Nanobody design against an Amycolatopsis NIPSNAP family protein

The target is a NIPSNAP family protein from an unclassified Amycolatopsis, possibly a single domain of it.

Target sequence: MITCVVDYVIDPAKITEFERFAHAWMRLVAREGGAHHGYFLPAEGASDEARALFSFESLAAYEQYRALFGVDPEFIAADRIRDESGCVVRYRRTFLRPLLPDDD

Starting nanobody, numbered sequentially along the chain: EVQLVESGGGVVQPGGSLRLSCAASGSIENVYRRAWYRQAPGKQRELVALINSNGITFSADSVKGRFTISRVNAKDTVYLQMNSLRPEDTALYYCYMEQEVGDWDLLYWGQGTLVTVSS

Co-folded model of the target and the binder:
Amino acid sequence: MITCVVDYVIDPAKITEFERFAHAWMRLVAREGGAHHGYFLPAEGASDEARALFSFESLAAYEQYRALFGVDPEFIAADRIRDESGCVVRYRRTFLRPLLPDDD
Amino acid sequence: EVQLVESGGGVVQPGGSLRLSCAASGSIENVYRRAWYRQAPGKQRELVALINSNGITFSADSVKGRFTISRVNAKDTVYLQMNSLRPEDTALYYCYMEQEVGDWDLLYWGQGTLVTVSS
């Protein structure tokens, strides 16, 4: 299992649009067999930074999901929320091996 | 970094055609998505067309069959061929690129080229 961490630099004036983008993207990850662990938004004292975490069974499974970008109509529709609003300035992806607590 | 310069905008009558060009300068390695967006006065910016690194294209319903995005690999130039232009196509047209640099995905916007469709 591999976890993708996405660090976003966002426009705080577009937080509502970013939330719509995030909800759409969480559904897309689930559709493709990933486990989305949530988006984490700026809080009190926070700046223009947000973070998302999701996992796939393997890097190969992630690559199959990645191949849908710019091809799949639902992925294009989600990207339009991001790009038409300008809510994301840039983002960074890192891949980590998860070490999770027990399921209780 | 990457800089984008649009050209080819202008004033045209309804039913006319224009071809927009977007030239990229700087390090264009790993640019994986190229697109055209437009923004009419008082409206939200909207996707017009995109082309991915595999050459697969998408066009918005409002321009489908009239506008075609294309790319020339040798020059790294992106084109938007606009046919059968209508007054509602009047907008500032932006070139957009998305690039992977190390761990980062960078989003680039041009300054725009104005298209005016009027009698």
């Amino acid at each position: 299992m591999i976890t993708c961490v996405v660090d976003y630099v966002i426009d705080p004036a577009k937080i509502t649009e970013f939330e719509r983008f995030a909800h759409a993207w969480m559904r897309l990850v689930a559709r493709e067999g990933g486990a989305h662990h949530g988006y984490f938004l700026p809080a009190e004292g926070a700046s223009d930074e947000a973070r998302a975490l999701f996992s796939f069974e393997s890097l190969a499974a992630y690559e199959q999901y990645r191949a849908l970008f710019g091809v799949d109509p639902e992925f294009i529709a989600a990207d339009r929320i991001r790009d038409e609003s300008g809510c994301v300035v840039r983002y960074r992806r890192t891949f980590l091996r998860p070490l999770l607590p027990d399921d209780d | 970094e990457v800089q984008l310069v649009e050209s080819g905008g202008g004033v045209v009558q309804p039913g006319g055609s224009l071809r927009l060009s977007c030239a990229a300068s700087g390090s264009i390695e790993n640019v994986y998505r190229r697109a055209w967006y437009r923004q009419a006065p008082g409206k939200q910016r909207e996707l017009v067309a995109l082309i991915n690194s595999n050459g697969i294209t998408f066009s918005a319903d409002s321009v489908k069959g009239r506008f075609t995005i294309s790319r020339v690999n040798a020059k790294d130039t992106v084109y938007l061929q606009m046919n059968s232009l209508r007054p509602e196509d009047t907008a500032l047209y932006y070139c957009y690129m998305e690039q992977e640099v190390g761990d980062w995905d960078l989003l680039y916007w041009g300054q725009g080229t104005l298209v005016t469709v009027s009698s």

All structures and binding outcomes here are predictions from modeled interfaces, not measurements.

Round 1 makes the swap I56Y in the binder's CDR2, where isoleucine rests against target V71. It is predicted to improve binding and becomes the incumbent, the best design so far. Tyrosine keeps V71 and also reaches target G70, probably covering more of that loop.

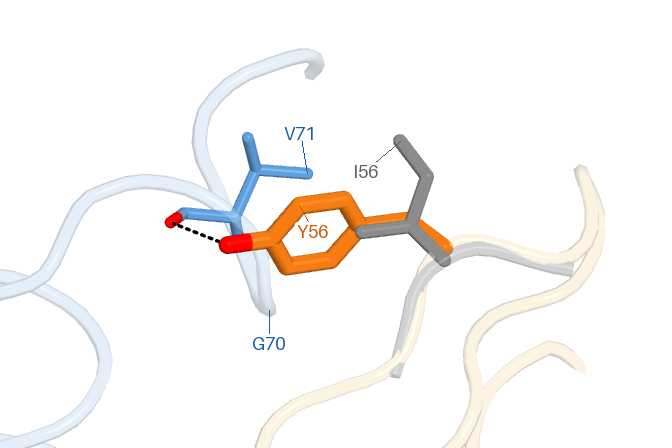
I56Y beside target G70 and V71, with the old side chain gray, the new one orange and target residues blue. Each close-up shows one of several predicted models, with close polar atoms joined by dashes; the text goes by what most predictions agree on, which may be fewer bonds.

Round 2 tries L50V in CDR2 with E100R and L107P in CDR3. L50 touches target G70 and I76, E100 pairs with target R93, and L107 meets target V88 and V89. The set is predicted to impair binding and is dropped. Valine loses steady contact, proline shifts to target V89 and R90, and arginine, despite a backbone hydrogen bond, puts like charge beside R93. Lost packing and repulsion may both matter.

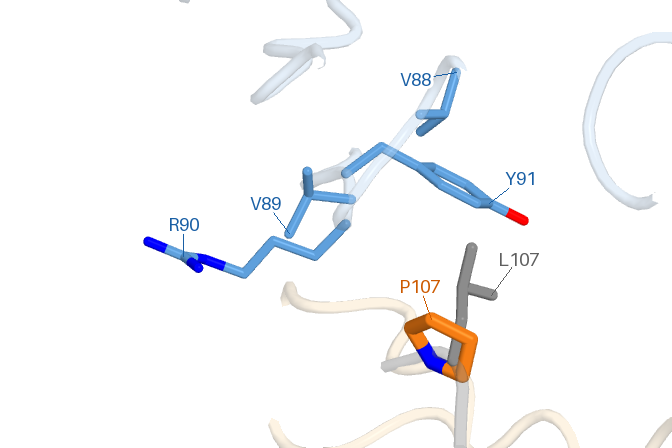
L107P with target V88 through Y91.

Round 3 combines Y56N, D105Q and L107F. Y56 covers target G70 and V71, and L107 target V88 and V89. D105, in CDR3, binds target Y91 and forms salt bridges with target R66 and R93. Predicted binding is about the same, so the incumbent stays. Phenylalanine spreads over target R82 and V88 through Y91, perhaps offsetting the lost salt bridges and asparagine's faint contact with V71.

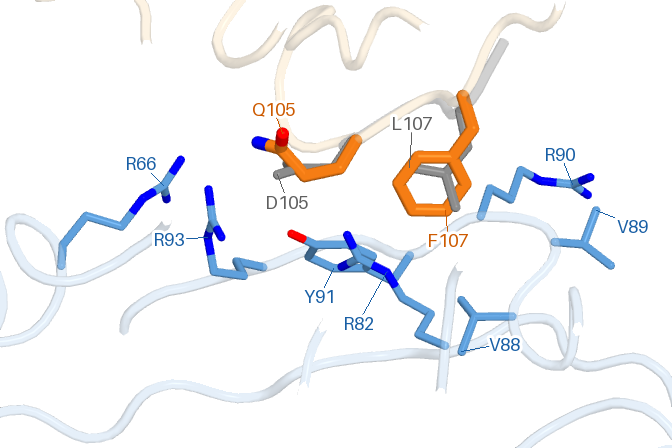
L107F and D105Q near target R66, R82, V88 through Y91 and R93.

Round 4 brings Y32K in CDR1, F58M in CDR2 and Y96E in CDR3. Y32 hydrogen-bonds to target Y91, F58 lies against target I76, and Y96 hydrogen-bonds to target R82 and D83. These swaps are predicted to impair binding and are discarded. Methionine keeps I76, but lysine lands near target R66 and R93, and glutamate near D83, so repulsion likely replaces hydrogen bonding.

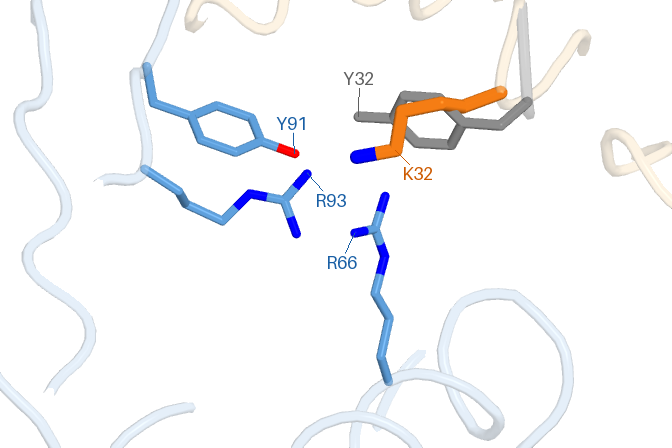
Y32K with target R66, Y91 and R93.

Round 5 changes CDR3 through E98Q, D103V and D105S. E98 forms a salt bridge with target R82, D103 with target R92, and D105 with target R66 and R93. The model predicts impaired binding, and the incumbent holds. Glutamine still hydrogen-bonds to R82, and the backbone bonds to target Y91 and R93 survive, but these salt bridges vanish. Removing so much negative charge may be costly on an arginine-rich surface.

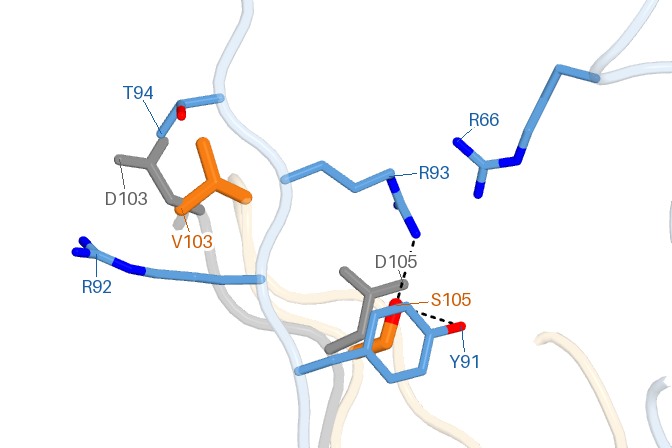
D105S and D103V with target R66 and Y91 through T94.

Round 6 tests Y56I, D103L and D105L. Y56 touches target G70 and V71, while the aspartates pair with target R92, R66 and R93. This is predicted to impair binding and is not kept. Isoleucine gives up G70, undoing round 1. The leucines retain the backbone bonds but cannot form salt bridges, which may add to the cost.

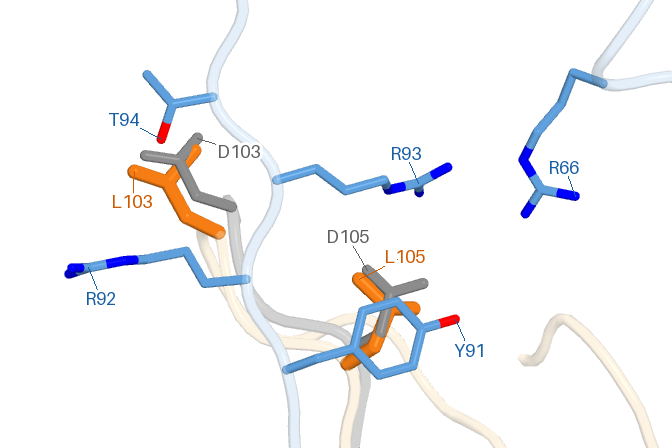
D105L and D103L beside target R66 and Y91 through T94.

Round 7 joins Y56N, E98L and D105S. Y56 lies on target G70 and V71, E98 binds target R82 and Y91, and D105 binds target R66, Y91 and R93. Together they are predicted to improve binding, and all enter the incumbent. Asparagine and leucine only graze the target, while serine keeps the backbone bond to Y91. Elsewhere, binder E100 gains a salt bridge to R66 and binder N52 a hydrogen bond to the G70 backbone. These may compensate, though the contacts do not clearly explain the gain. Unlike round 5, this design retains binder D103.

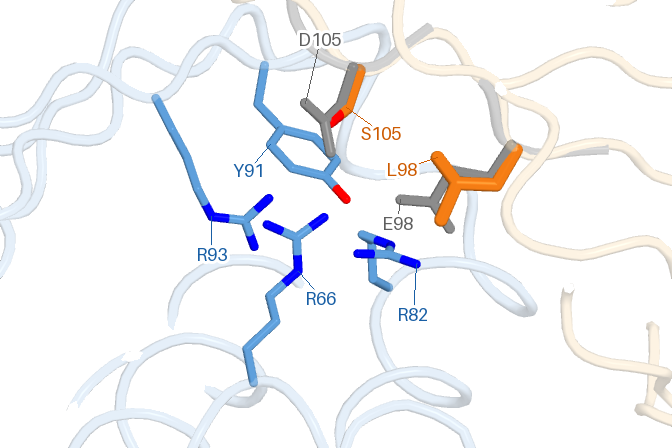
D105S and E98L with target R66, R82, Y91 and R93.

Round 8 introduces Y32F, F58Y and L107F, at positions touching target R66, I76 and V88, respectively. Binding is predicted to improve, making this the incumbent. F32 moves to target F69, Y58 stays on I76, and F107 spans target R82 and V88 through Y91. That broad packing plausibly helps, but no swap is isolated, and L107F also appeared in the neutral round 3.

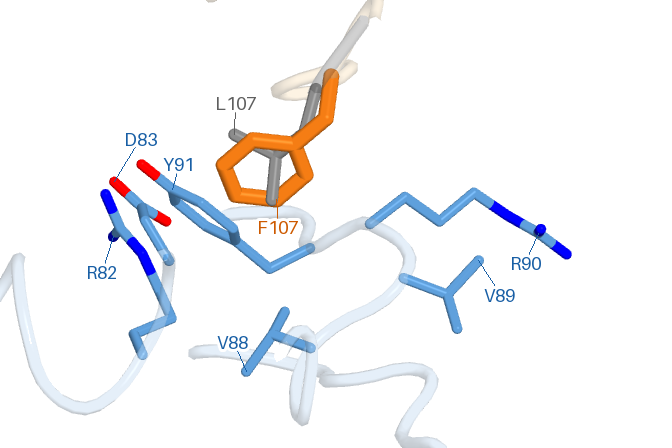
L107F with target R82, D83 and V88 through Y91.

Round 9 makes N52T in CDR2, where asparagine touches target G70 and hydrogen-bonds to its backbone. Predicted binding hardly changes, and N52 stays. Threonine keeps the contact without the bond, while binder L50 settles against target G70 and I76. The bond appears dispensable with this small polar replacement.

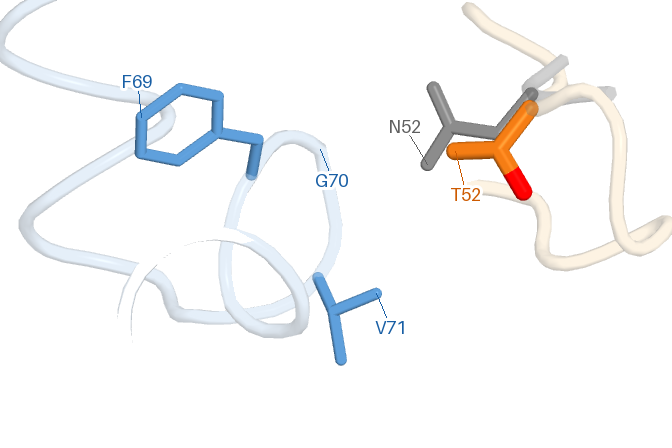
N52T beside target F69, G70 and V71.

Round 10 tries F32L, replacing the ring that meets target F69. The prediction is essentially level, so F32 remains. Leucine leaves F69 and only brushes target R66, suggesting that the ring contact contributes little.

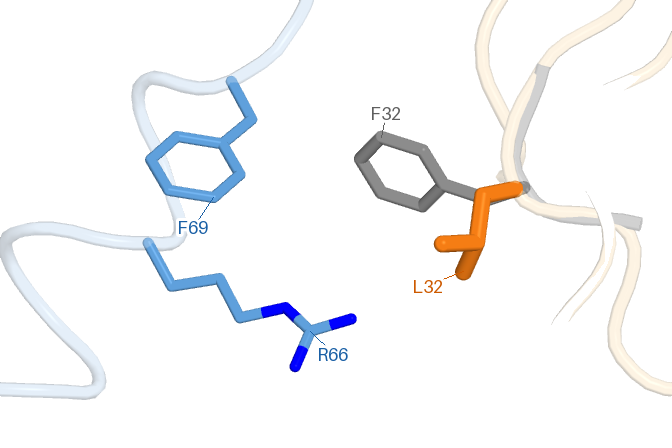
F32L with target R66 and F69.

Round 11 tests N52L, again replacing the asparagine bonded to target G70. It is predicted to impair binding sharply and is rejected. Leucine still touches G70 but makes no hydrogen bond. Since threonine lost that bond harmlessly, the likelier problem is a larger nonpolar group against the loop's backbone.

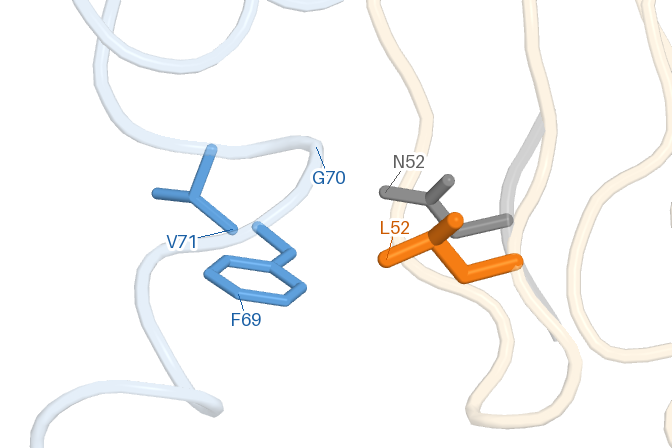
N52L beside target F69, G70 and V71.

Round 12 applies F32Y, L106Y and F107Y. F32 meets target F69, L106 in CDR3 lies along target R90, and F107 spans target R82 and V88 through Y91. A large predicted impairment of binding leaves the incumbent in place. Y32 turns to target R66, and Y106 keeps R90. Y107 hydrogen-bonds to R82 but loses V89 and R90, and binder N52 and N56 lose interactions with the target loop. The tyrosines may disturb the overall fit.

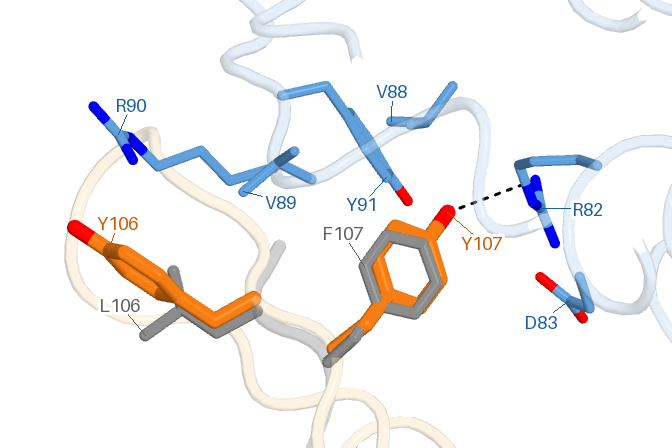
F107Y and L106Y with target R82, D83 and V88 through Y91.

Round 13 combines L50V, N56W and L106D. L50 lightly touches target G70 and I76, N56 meets target V71, and L106 target R90. The combination is predicted to impair binding greatly and is dropped. Valine loses contact, tryptophan moves to I76, and aspartate gains a salt bridge with R90. That charge pair apparently cannot make up for the altered packing.

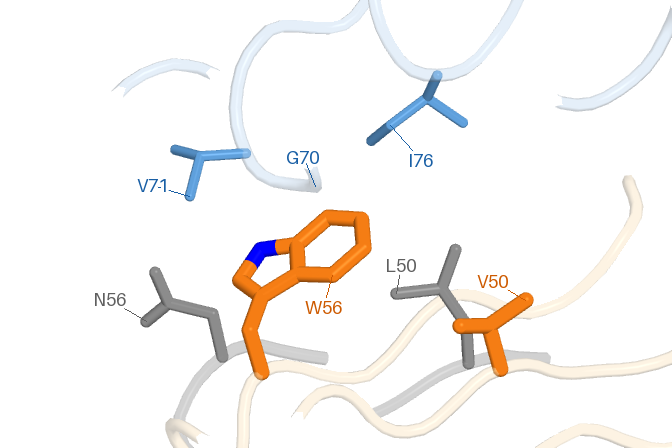
N56W and L50V with target G70, V71 and I76.

Round 14 makes N52M, N56M and L106K, at positions contacting target G70, V71 and R90, respectively. Predicted binding is severely impaired, and none is kept. Both methionines keep their partners, though M52 lacks the hydrogen bond, and lysine has no steady contact. Bulk at 52 may hurt as in round 11, and lysine is probably a poor neighbor for R90.

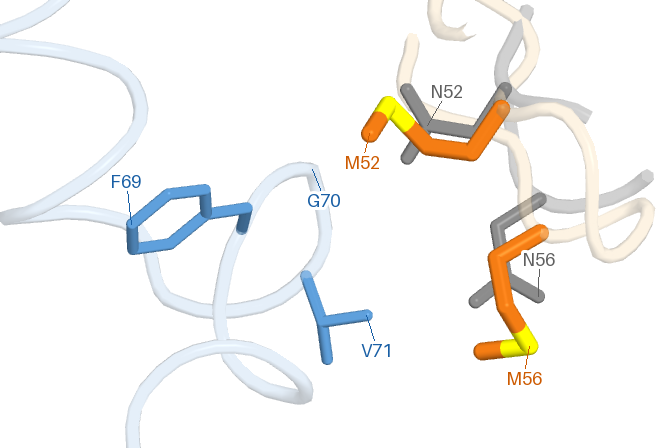
N52M and N56M beside target F69, G70 and V71.

Round 15 brings R33Y in CDR1 with S105W and F107W. R33 forms a salt bridge with target D79, S105 binds target Y91, and F107 covers target R82 and V88 through Y91. The set is predicted to impair binding heavily and is discarded. Y33 only hydrogen-bonds to D79 and touches target G70, W107 keeps the same partners, and W105 adds target R66, F69 and R93. Binder D103 and L106 lose packing with target R92 and R90, so the added bulk may displace CDR3.

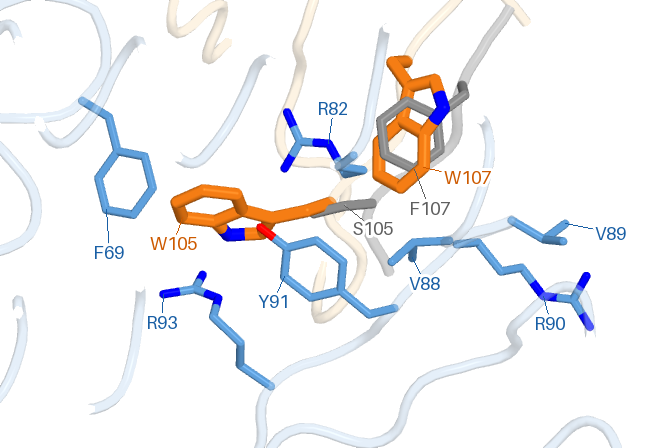
F107W and S105W with target F69, R82, V88 through Y91 and R93.

Round 16 tests R33K, N52D and S105K, whose current residues bind target D79, G70 and Y91, respectively. The model predicts strongly impaired binding, and the incumbent stands. K33 pairs with target D79 and D83, but D52 loses contact and K105 sits near target R93. Binder E100 loses its salt bridges and binder D103 its backbone bond, possibly because the new positive charge unsettles CDR3.

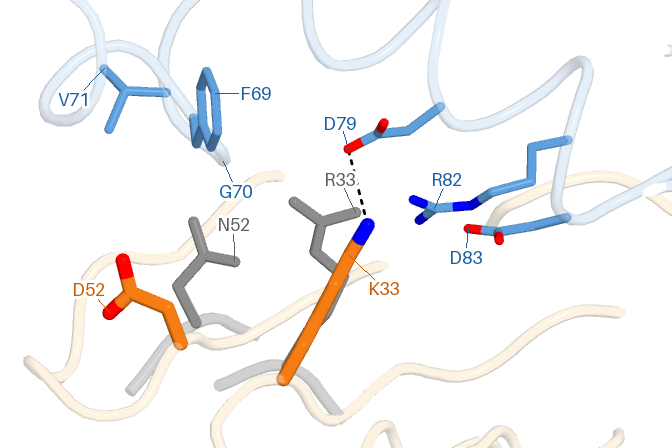
R33K and N52D with target F69 through V71, D79, R82 and D83.

Round 17 combines N52T, D103W and W104A. N52 binds target G70, D103 pairs with target R92, and W104 lies across target R90 through R92. This is predicted to impair binding markedly and is not adopted. W103 touches target R93 and F95 but has no salt bridge, and alanine only skims the strand. N52T was neutral alone, which points to the CDR3 swaps.

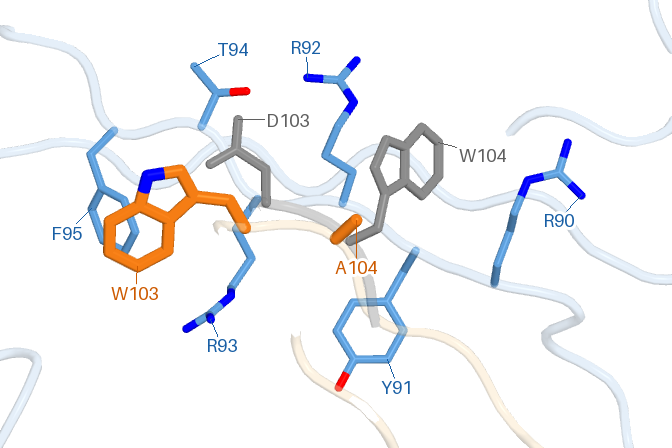
D103W and W104A along target R90 through F95.

Round 18 tries Y96A, L106F and F107M. Y96 hydrogen-bonds to target D83, L106 touches target R90, and F107 covers target R82 and V88 through Y91. Predicted binding is far weaker, so the swaps are dropped. F106 keeps R90, but alanine loses contact and methionine touches only D83. Losing the rings at 96 and 107 likely leaves this helix and strand poorly covered.

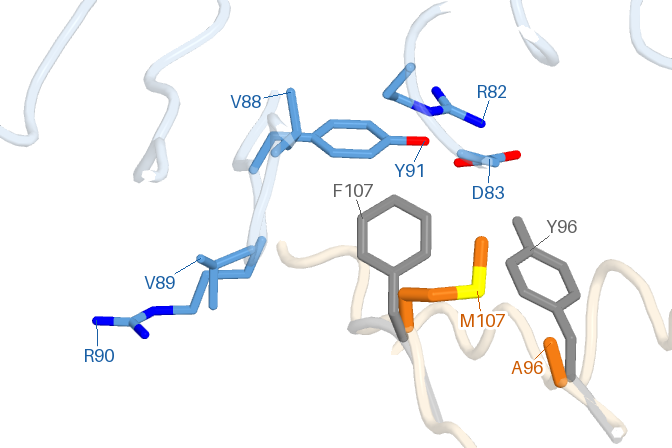
F107M and Y96A with target R82, D83 and V88 through Y91.

Round 19 makes F32V, L98F and D103S. F32 meets target F69, L98 grazes target R82 and Y91, and D103 pairs with target R92. The swaps are predicted to impair binding, and the incumbent remains. Valine loses contact, phenylalanine adds little, and serine keeps the backbone bond to target R93 without the salt bridge to R92, a plausible source of the loss.

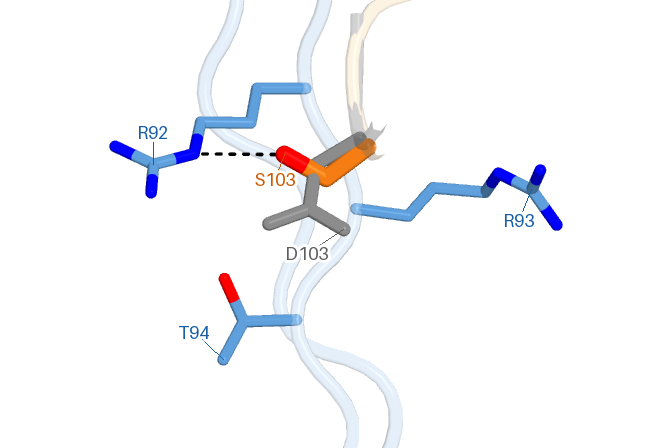
D103S beside target R92, R93 and T94.

The best design is the round 8 incumbent, predicted to bind far better than the start through a confidently modeled interface. It carries Y32F, I56N, F58Y, E98L, D105S and L107F.

Final sequence: EVQLVESGGGVVQPGGSLRLSCAASGSIENVFRRAWYRQAPGKQRELVALINSNGNTYSADSVKGRFTISRVNAKDTVYLQMNSLRPEDTALYYCYMLQEVGDWSLFYWGQGTLVTVSS

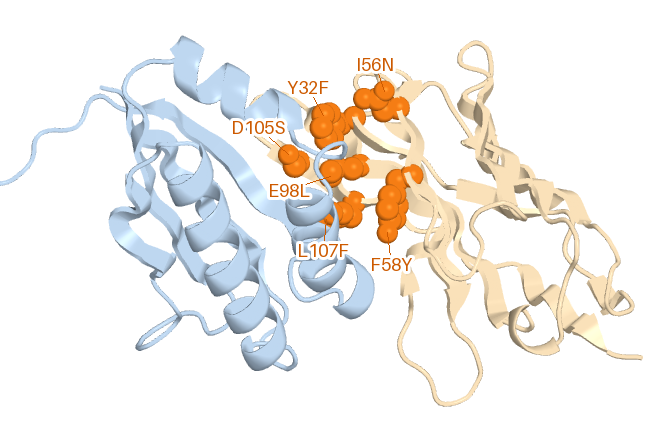
The final complex, with the target pale blue, the binder pale orange and side chains that differ from the start as orange spheres.

The predictions favor a CDR3 that makes backbone bonds to target Y91 and R93, with binder W104, L106 and F107 covering the strand and a small residue at binder 105. They favor acids at binder 100 and 103, facing target R66, R93 and R92, while those at 98 and 105 can be spared. Every design replacing D103 or L106 fares worse, though always alongside other swaps.

On the target's helix, the favored design keeps binder R33 against D79 and binder Y96 against D83, supported by framework Y37, R45 and L47, which were never varied. Near target G70 and I76, it has a small, neutral, polar residue at binder 52 and an aromatic one at 58. Binder 32 accepts phenylalanine or leucine. The predictions argue against larger nonpolar side chains at 52 and, less directly, against positive charge near the target's arginines, acid beside target D83, crowding at binder 105 and stripping the rings from binder 96, 104 or 107.